# Reading the interface of a minibinder for pyridoxamine 5'-phosphate oxidase

The starting design is a 65-residue minibinder with three helices, modelled against pyridoxamine 5'-phosphate oxidase from Geodermatophilaceae. Every structure and every verdict on binding here comes from computation, not experiment.

The target sequence is: MTPAEGERRVDVLDEAECRALLAASSLARVAFTEGAMPAIQPASFGMSGNDLVISSGLDSGMVAGSRGAVLAFEVDDYDVGARTGWSVTVIGPSRLISDPSRVTALDALGIAPWVPATTRCYIALHMTVVRGRRISSLEAIDSGRPPPYTDPAQDPRMPH

The starting binder is: SMKEEAKRLLREAIAIMKREGYPPDFIRIIESLLERAEKADEDDEALYRRAISAARIIIDFYRRR

The predicted pose of the binder on its target:
């Protein structure tokens, strides 16, 4: 069945929603600069306080590109068929964590990298800017043509 | 147990979100996490740790003023 072609709704997530989704997630895409070129890589991560702790290896391009740099970081969960879902983007300064005792302590977060690294380390990304949005399909109760005139974000049947 | 703690906190977070009028689609995301926590093995500590963390963020936001 063709998805509803009519109404979609984009909502901005508040900070609590964004942080809750980040805390519940384990895989992200990290954007960084490597040799003056942009790069994006998936990475396993966990949350510790106001930091996102990203699993990496000392010889990775991500570590080379993250020596105190500001990084971009994104998590999402979309249903491609329905074209609904959410994303959260974080921008902030980064620092390398490679001291063995600190690495061992962060292993307690249970971050399970998909590809083992020869020398494990973490990149801590401070959550300076956190933004998120959700795309949902409005099955308007009576959304004939045109789309619902009063989209009641305050619709009594859809509390806000 | 971590499983029971995760489930308890997720239920509390869901109740708070419903009371505060969060969008139903967001509440459903958290309800899905509760369902995963209910179905997972007792020893899936990573899942429960993440669920507890997510739930506490929501709970703390509404309890601290």
């Amino acid at each position: 069945m063709t998805p509803a072609e009519g109404e979609r709704r984009v909502d901005v997530l508040d900070e609590a929603e964004c942080r809750a989704l980040l805390a519940a997630s384990s895989l992200a895409r990290v954007a960084f600069t490597e040799g003056a070129m942009p790069a994006i890589q998936p990475a396993s991560f966990g949350m510790s306080g106001n930091d996102l702790v990203i699993s990496s290896g000392l010889d990775s391009g991500m570590v080379a590109g993250s020596r105190g740099a500001v990084l971009a970081f994104e998590v999402d969960d979309y249903d491609v068929g329905a074209r609904t879902g959410w994303s959260v983007t974080v921008i902030g300064p980064s620092r390398l964590i490679s001291d063995p005792s600190r690495v061992t302590a962060l292993d307690a977060l249970g971050i399970a990298p998909w590809v083992p690294a020869t020398t494990r380390c973490y990149i801590a990304l401070h959550m300076t800017v956190v933004r998120g949005r959700r795309i949902s399909s409005l099955e308007a109760i009576d959304s004939g043509r045109p789309p619902p005139y009063t989209d009641p974000a305050q619709d009594p049947r859809m509390p806000h | 147990s971590m499983k029971e703690e995760a489930k308890r906190l997720l239920r509390e977070a869901i109740a708070i979100m419903k009371r505060e009028g969060y969008p139903p689609d967001f509440i459903r995301i958290i309800e899905s996490l509760l369902e995963r926590a209910e179905k997972a093995d007792e020893d899936d500590e990573a899942l429960y740790r993440r669920a507890i963390s997510a739930a506490r963020i929501i709970i703390d936001f509404y309890r601290r003023r």

The binder's third helix lies along a target helix rich in alanine. Binder A54 rests on target A20 and A24, binder I57 on target R19, A20 and M47, binder I58 on target A20, and binder F61 on target A16. Binder R50 lies against target A24, S25 and S26 and hydrogen-bonds to the backbone of target S25 and F45.

From the second helix, binder F26 covers target E17 and L21, while binder D25 meets target R134 and hydrogen-bonds to target S136. In the preceding loop, binder Y22 leans on target E17 and hydrogen-bonds to target D14.

Each candidate below adds one binder mutation to the best design so far and is compared with that design.

## 1. S53Q

What does a longer polar side chain, S53Q, do in the third helix? The candidate is predicted to bind more tightly. The serine only grazes target A23, whereas the glutamine hydrogen-bonds to the backbone of target M47, and the binder shifts its pose. The extra length probably brings the amide within reach of a partner that serine cannot touch. S53Q is carried forward.

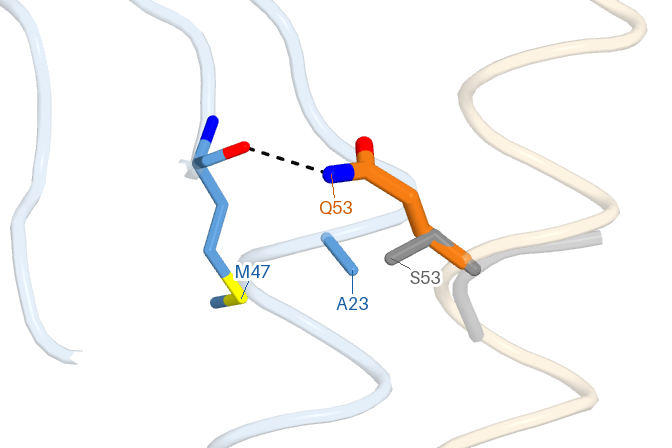
S53Q near target A23 and M47, with the old side chain in gray, the new one in orange and target residues in blue. The close-ups each come from a single predicted structure, whose polar contacts are dashed; the text goes by what most predictions agree on, which may be fewer bonds.

## 2. D25Y

How does the second helix respond when D25Y trades an acid for an aromatic ring? Predicted affinity is far lower. The aspartate hydrogen-bonds to target S136, but with tyrosine the model finds no reliable placement for the binder. A small, negative side chain plausibly suits a spot beside that serine and the positive target R134 better than a bulky, neutral one. D25 stays.

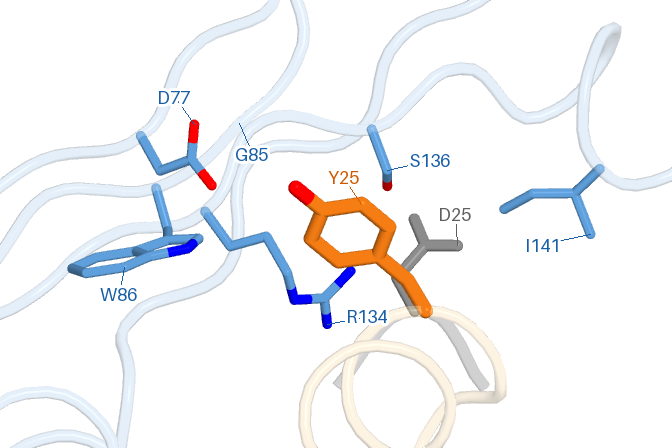
D25Y with target D77, G85, W86, R134, S136 and I141.

## 3. A54F

What follows from A54F, which puts a large hydrophobic group on the third helix? This candidate is far inferior by the score. The alanine fits against target A20 and A24, and the phenylalanine version has no dependable pose. Facing alanines let helices approach closely, so a ring here would likely force them apart. The mutation is dropped.

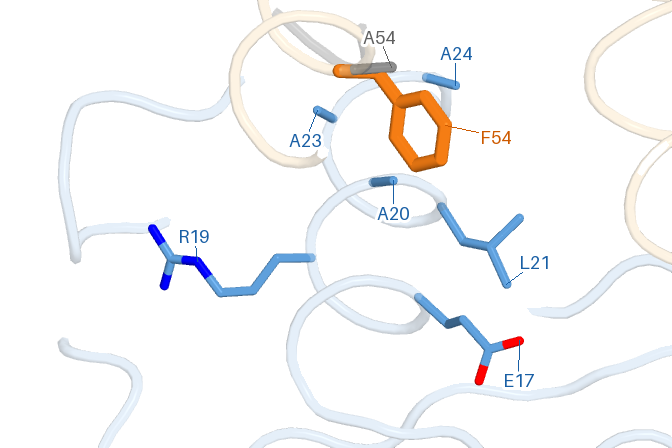
A54F, overlaid on the earlier design's pose, with target E17, R19, A20, L21, A23 and A24.

## 4. F61H

Does F61H, a smaller and more polar ring late in the third helix, change the prediction? It does, and predicted affinity is higher. Both rings rest on target A16, while binder R50 loses its hydrogen bonds to the backbone of target S25 and F45. Histidine may suit a partly exposed position at the rim, but the contacts do not account for the gain. F61H joins S53Q.

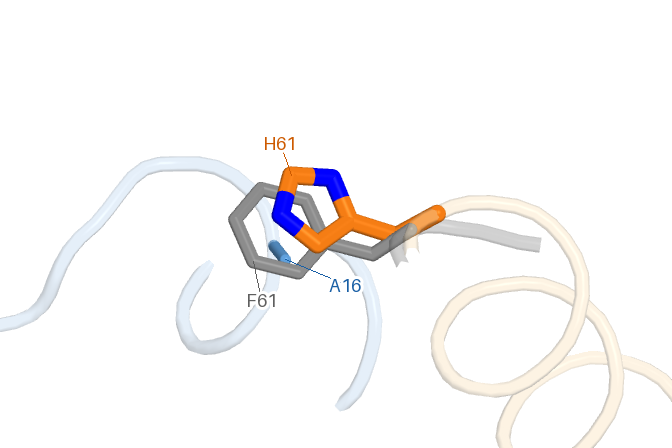
F61H beside target A16.

## 5. I29V

What happens when I29V trims one carbon from a side chain in the second helix? The candidate is predicted to bind much more weakly. The isoleucine lies against target W86, whereas the valine meets target L21 and the pose moves. Binder A46 picks up a contact with target G110, and binder R50 comes away from target A24. The loss may reflect this rearrangement more than the missing carbon itself. The best design so far keeps I29.

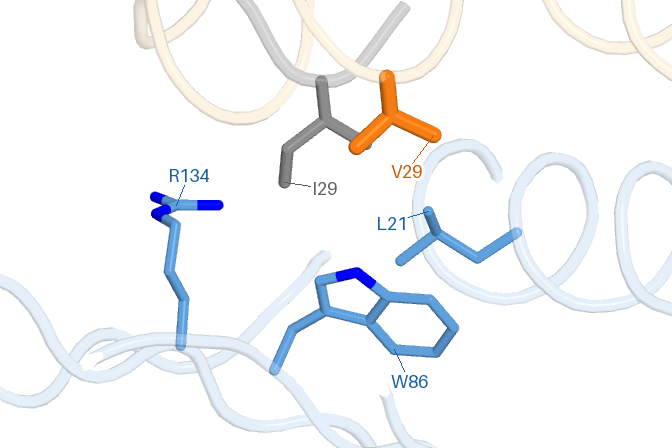
I29V with target L21, W86 and R134.

## 6. F26L

How does leucine compare with phenylalanine when F26L is made in the second helix? It is far inferior by the score. The ring spans target E17 and L21, and without it the binder cannot be placed with confidence. Leucine is also hydrophobic, which suggests that the site depends on the ring's broad, flat shape as well. F26 is retained.

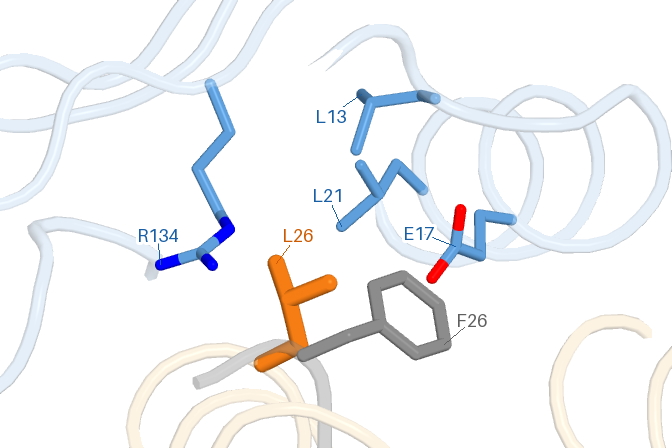
F26L with target L13, E17, L21 and R134.

## 7. S32L

What is the effect of S32L, a swap from polar to hydrophobic further along the second helix? Predicted affinity falls sharply. Neither side chain keeps a lasting contact with the target, and binder R50 even recovers its bonds to the backbone of target S25 and F45. The contacts leave this result unexplained, though they show that regaining hydrogen bonds does not guarantee an improvement. S32L is discarded.

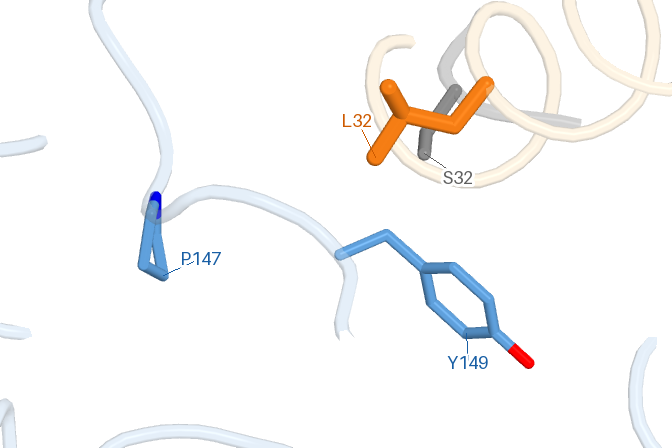
S32L with target P147 and Y149.

## 8. M17L

What comes of M17L, which exchanges one hydrophobic residue for another in the first helix? This candidate is superior by the score. Neither residue stays in touch with the target, but other contacts appear: binder Y22 now lies against target D14 and hydrogen-bonds to it, and binder I29 reaches target L21. Leucine is less flexible than methionine and may settle the binder's core, positioning those residues indirectly. M17L is kept alongside S53Q and F61H.

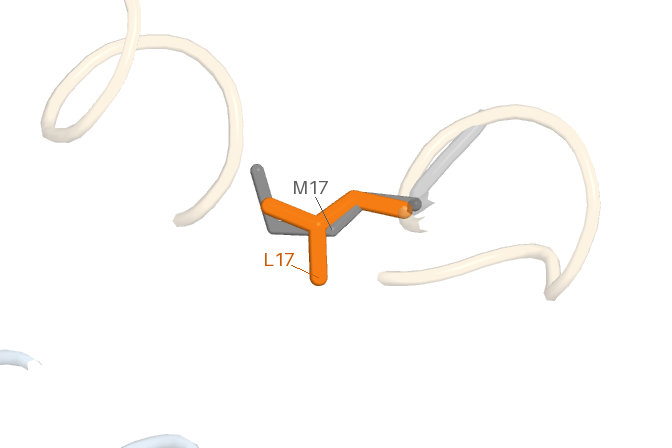
M17L, with no target residue close enough to be drawn.

## 9. A54S

How is a single added hydroxyl, A54S, received in the third helix? The candidate is predicted to bind far more weakly. Like alanine, the serine sits on target A20 and A24, and it adds a hydrogen bond to the backbone of target A20. Burying a polar group between methyl groups probably costs more than that bond returns, and serine is also less favorable in a helix. A54 remains.

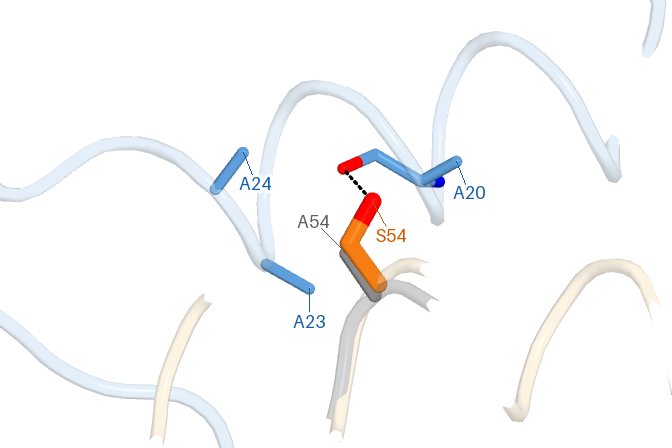
A54S with target A20, A23 and A24.

## 10. I29V

How does I29V fare in the second helix now that the design carries M17L? Predicted affinity is higher. In this background the isoleucine touches both target L21 and W86, and the valine keeps only L21, so the gain does not come from added contact.

The only sequence difference from candidate 5 is M17L, and this time the pose holds. Leucine at binder position 17 may let the smaller valine fit without a rearrangement. I29V becomes part of the best design so far.

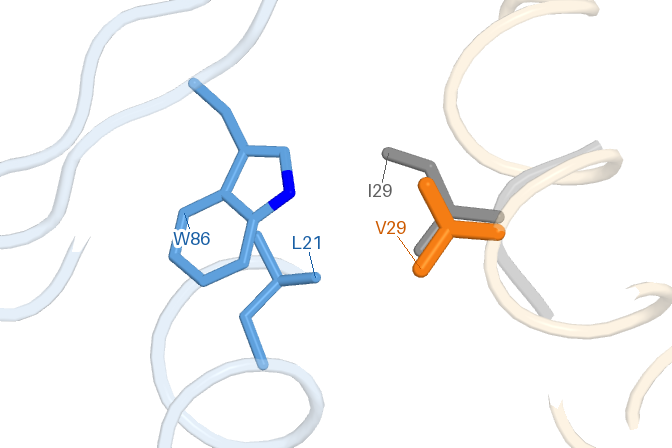
I29V with target L21 and W86.

## 11. D25Y

What does D25Y do in the second helix with F61H, M17L and I29V added since candidate 2? The candidate is again far inferior by the score. The aspartate that bonds to target S136 is gone, and no trustworthy pose emerges. The same result in two backgrounds suggests that the preference belongs to the site itself. The aspartate is kept.

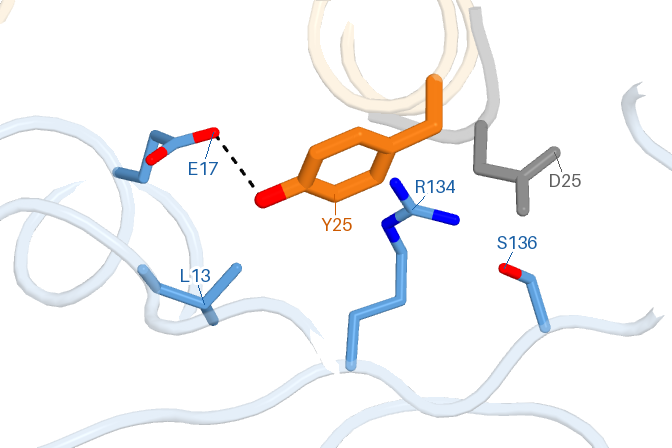
D25Y with target L13, E17, R134 and S136.

## 12. A54S

And what of A54S in the third helix, with I29V now in place? Predicted affinity is much lower. Alanine still nestles against target A20 and A24, while the serine version now lacks a convincing pose altogether. Together with candidates 3 and 9, this points to a position that needs to be both small and nonpolar. Alanine stays.

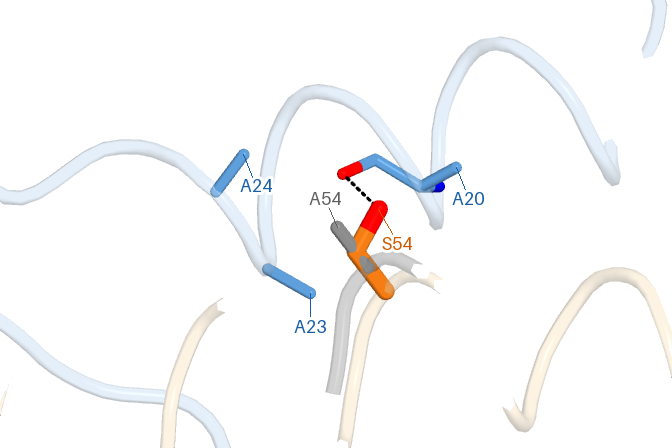
A54S beside target A20, A23 and A24.

## 13. R64K

Does it matter which positive residue sits near the end of the third helix, as R64K asks? Predicted affinity is essentially unchanged. Neither arginine nor lysine makes a persistent contact with the target, and the charge is preserved, which probably explains the indifference. The best design so far retains R64.

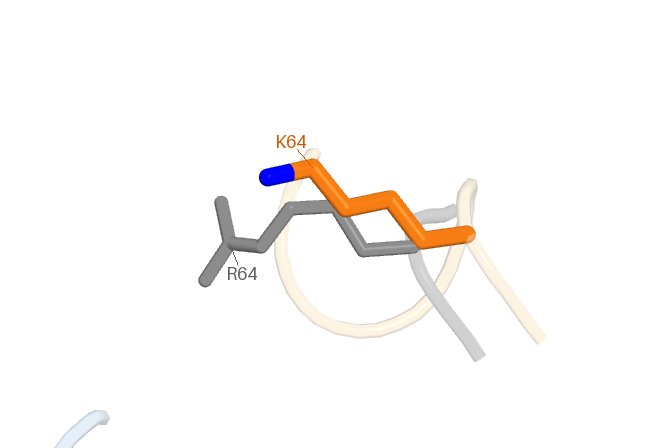
R64K, with no target residue within drawing range.

## 14. A46V

What does a branched side chain, A46V, do early in the third helix? The candidate is predicted to bind more weakly. The alanine brushes target G110, and the valine only skims target L109 and G110. Meanwhile binder R49 loses its packing against target L109, and binder R50 against target A24. The added bulk may nudge this end of the helix away without making a useful contact of its own. A46V is not adopted.

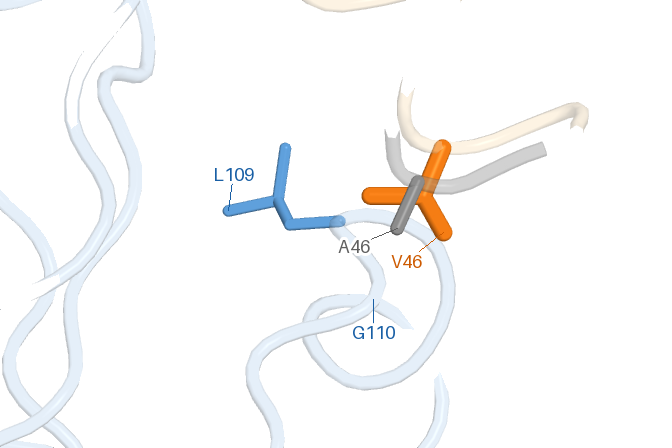
A46V with target L109 and G110.

## 15. A46G

What if A46G removes the side chain at that same position? The candidate is about level by the score. The light touch on target G110 disappears, as do the bonds from binder R50 to the backbone of target S25 and F45. Read with A46V, this suggests that the methyl group contributes little and that extra bulk matters more than its absence. With nothing gained, A46 stays.

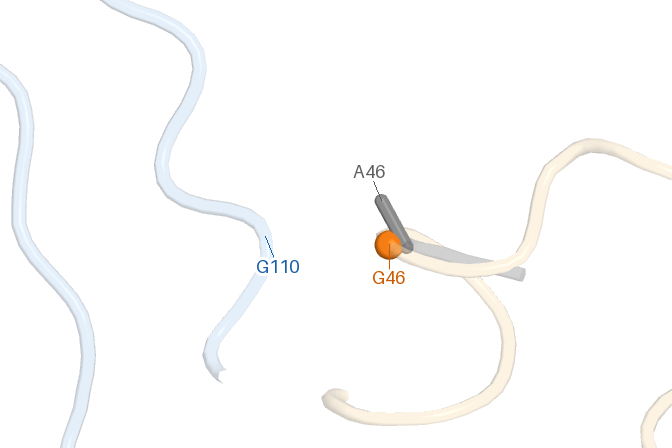
A46G beside target G110.

## 16. P23F

How does the loop before the second helix take P23F, an aromatic residue in place of proline? Predicted affinity is far lower. Proline rests on target R134, while phenylalanine touches both target L13 and R134, and the binder moves.

New contacts form between binder V29 and target W86, binder L33 and target A24, and binder A54 and target A23. However, binder Y22 stops packing on target D14, and binder R50 loses its bonds to the backbone of target S25 and F45. Proline's rigidity may hold the loop in a shape that the new contacts cannot make up for. P23 is retained.

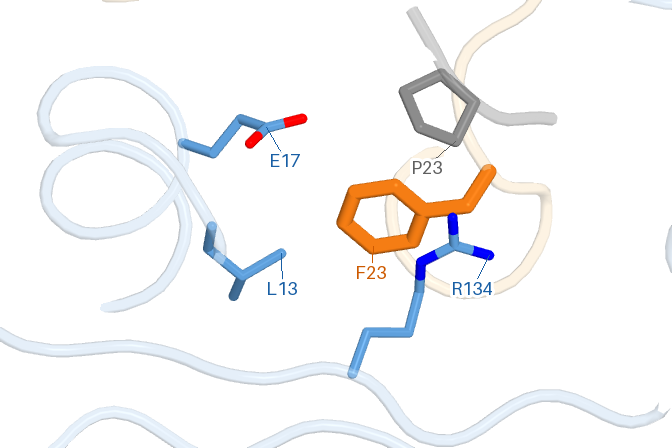
P23F with target L13, E17 and R134.

## What the predictions favor

The best design overall is candidate 10, carrying M17L, I29V, S53Q and F61H. It is far superior to the starting design by the score, and its interface is predicted with confidence.

Its sequence is: SMKEEAKRLLREAIAILKREGYPPDFIRVIESLLERAEKADEDDEALYRRAIQAARIIIDHYRRR

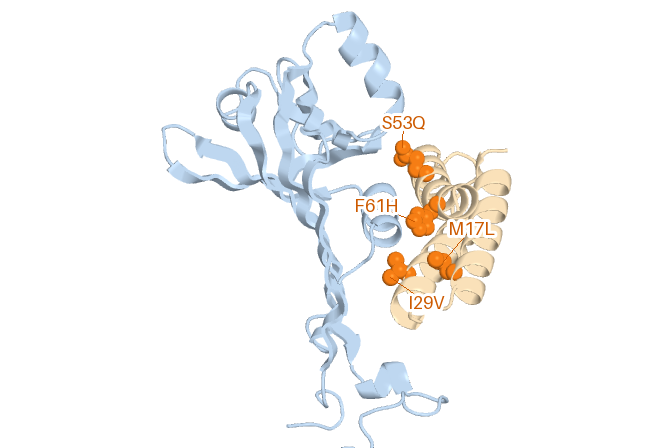
The final complex, with the target in pale blue, the binder in pale orange and the side chains that differ from the start as orange spheres.

The predictions favor a close, nonpolar fit along the target's alanine-rich helix. Binder position 54 does best as alanine against target A20 and A24. It is flanked by binder I57 on target R19 and A20 and binder I58 on target A20, although neither isoleucine is varied here. Nearby, the models prefer the aromatic binder F26 over target E17 and L21, and histidine over phenylalanine at binder position 61, against target A16. Valine at binder position 29 is favored against target L21, but only with leucine at binder position 17.

Around this patch, the favored design uses polar side chains that reach specific partners. Binder D25 bonds to target S136, and binder Q53 to the backbone of target M47. Binder Y22 bonds to target D14, binder R49 to the backbone of target A108, and binder R50 to the backbone of target S25 and F45. These last three residues are never mutated, and the R50 bonds come and go without tracking the outcome.

The predictions argue against bulk or a hydroxyl at binder position 54, tyrosine at 25, leucine at 26 or 32, valine at 46, and phenylalanine in place of the proline at 23. For this target, they favor side chains that fit the available space and preserve the binder's shape over those that merely add contacts.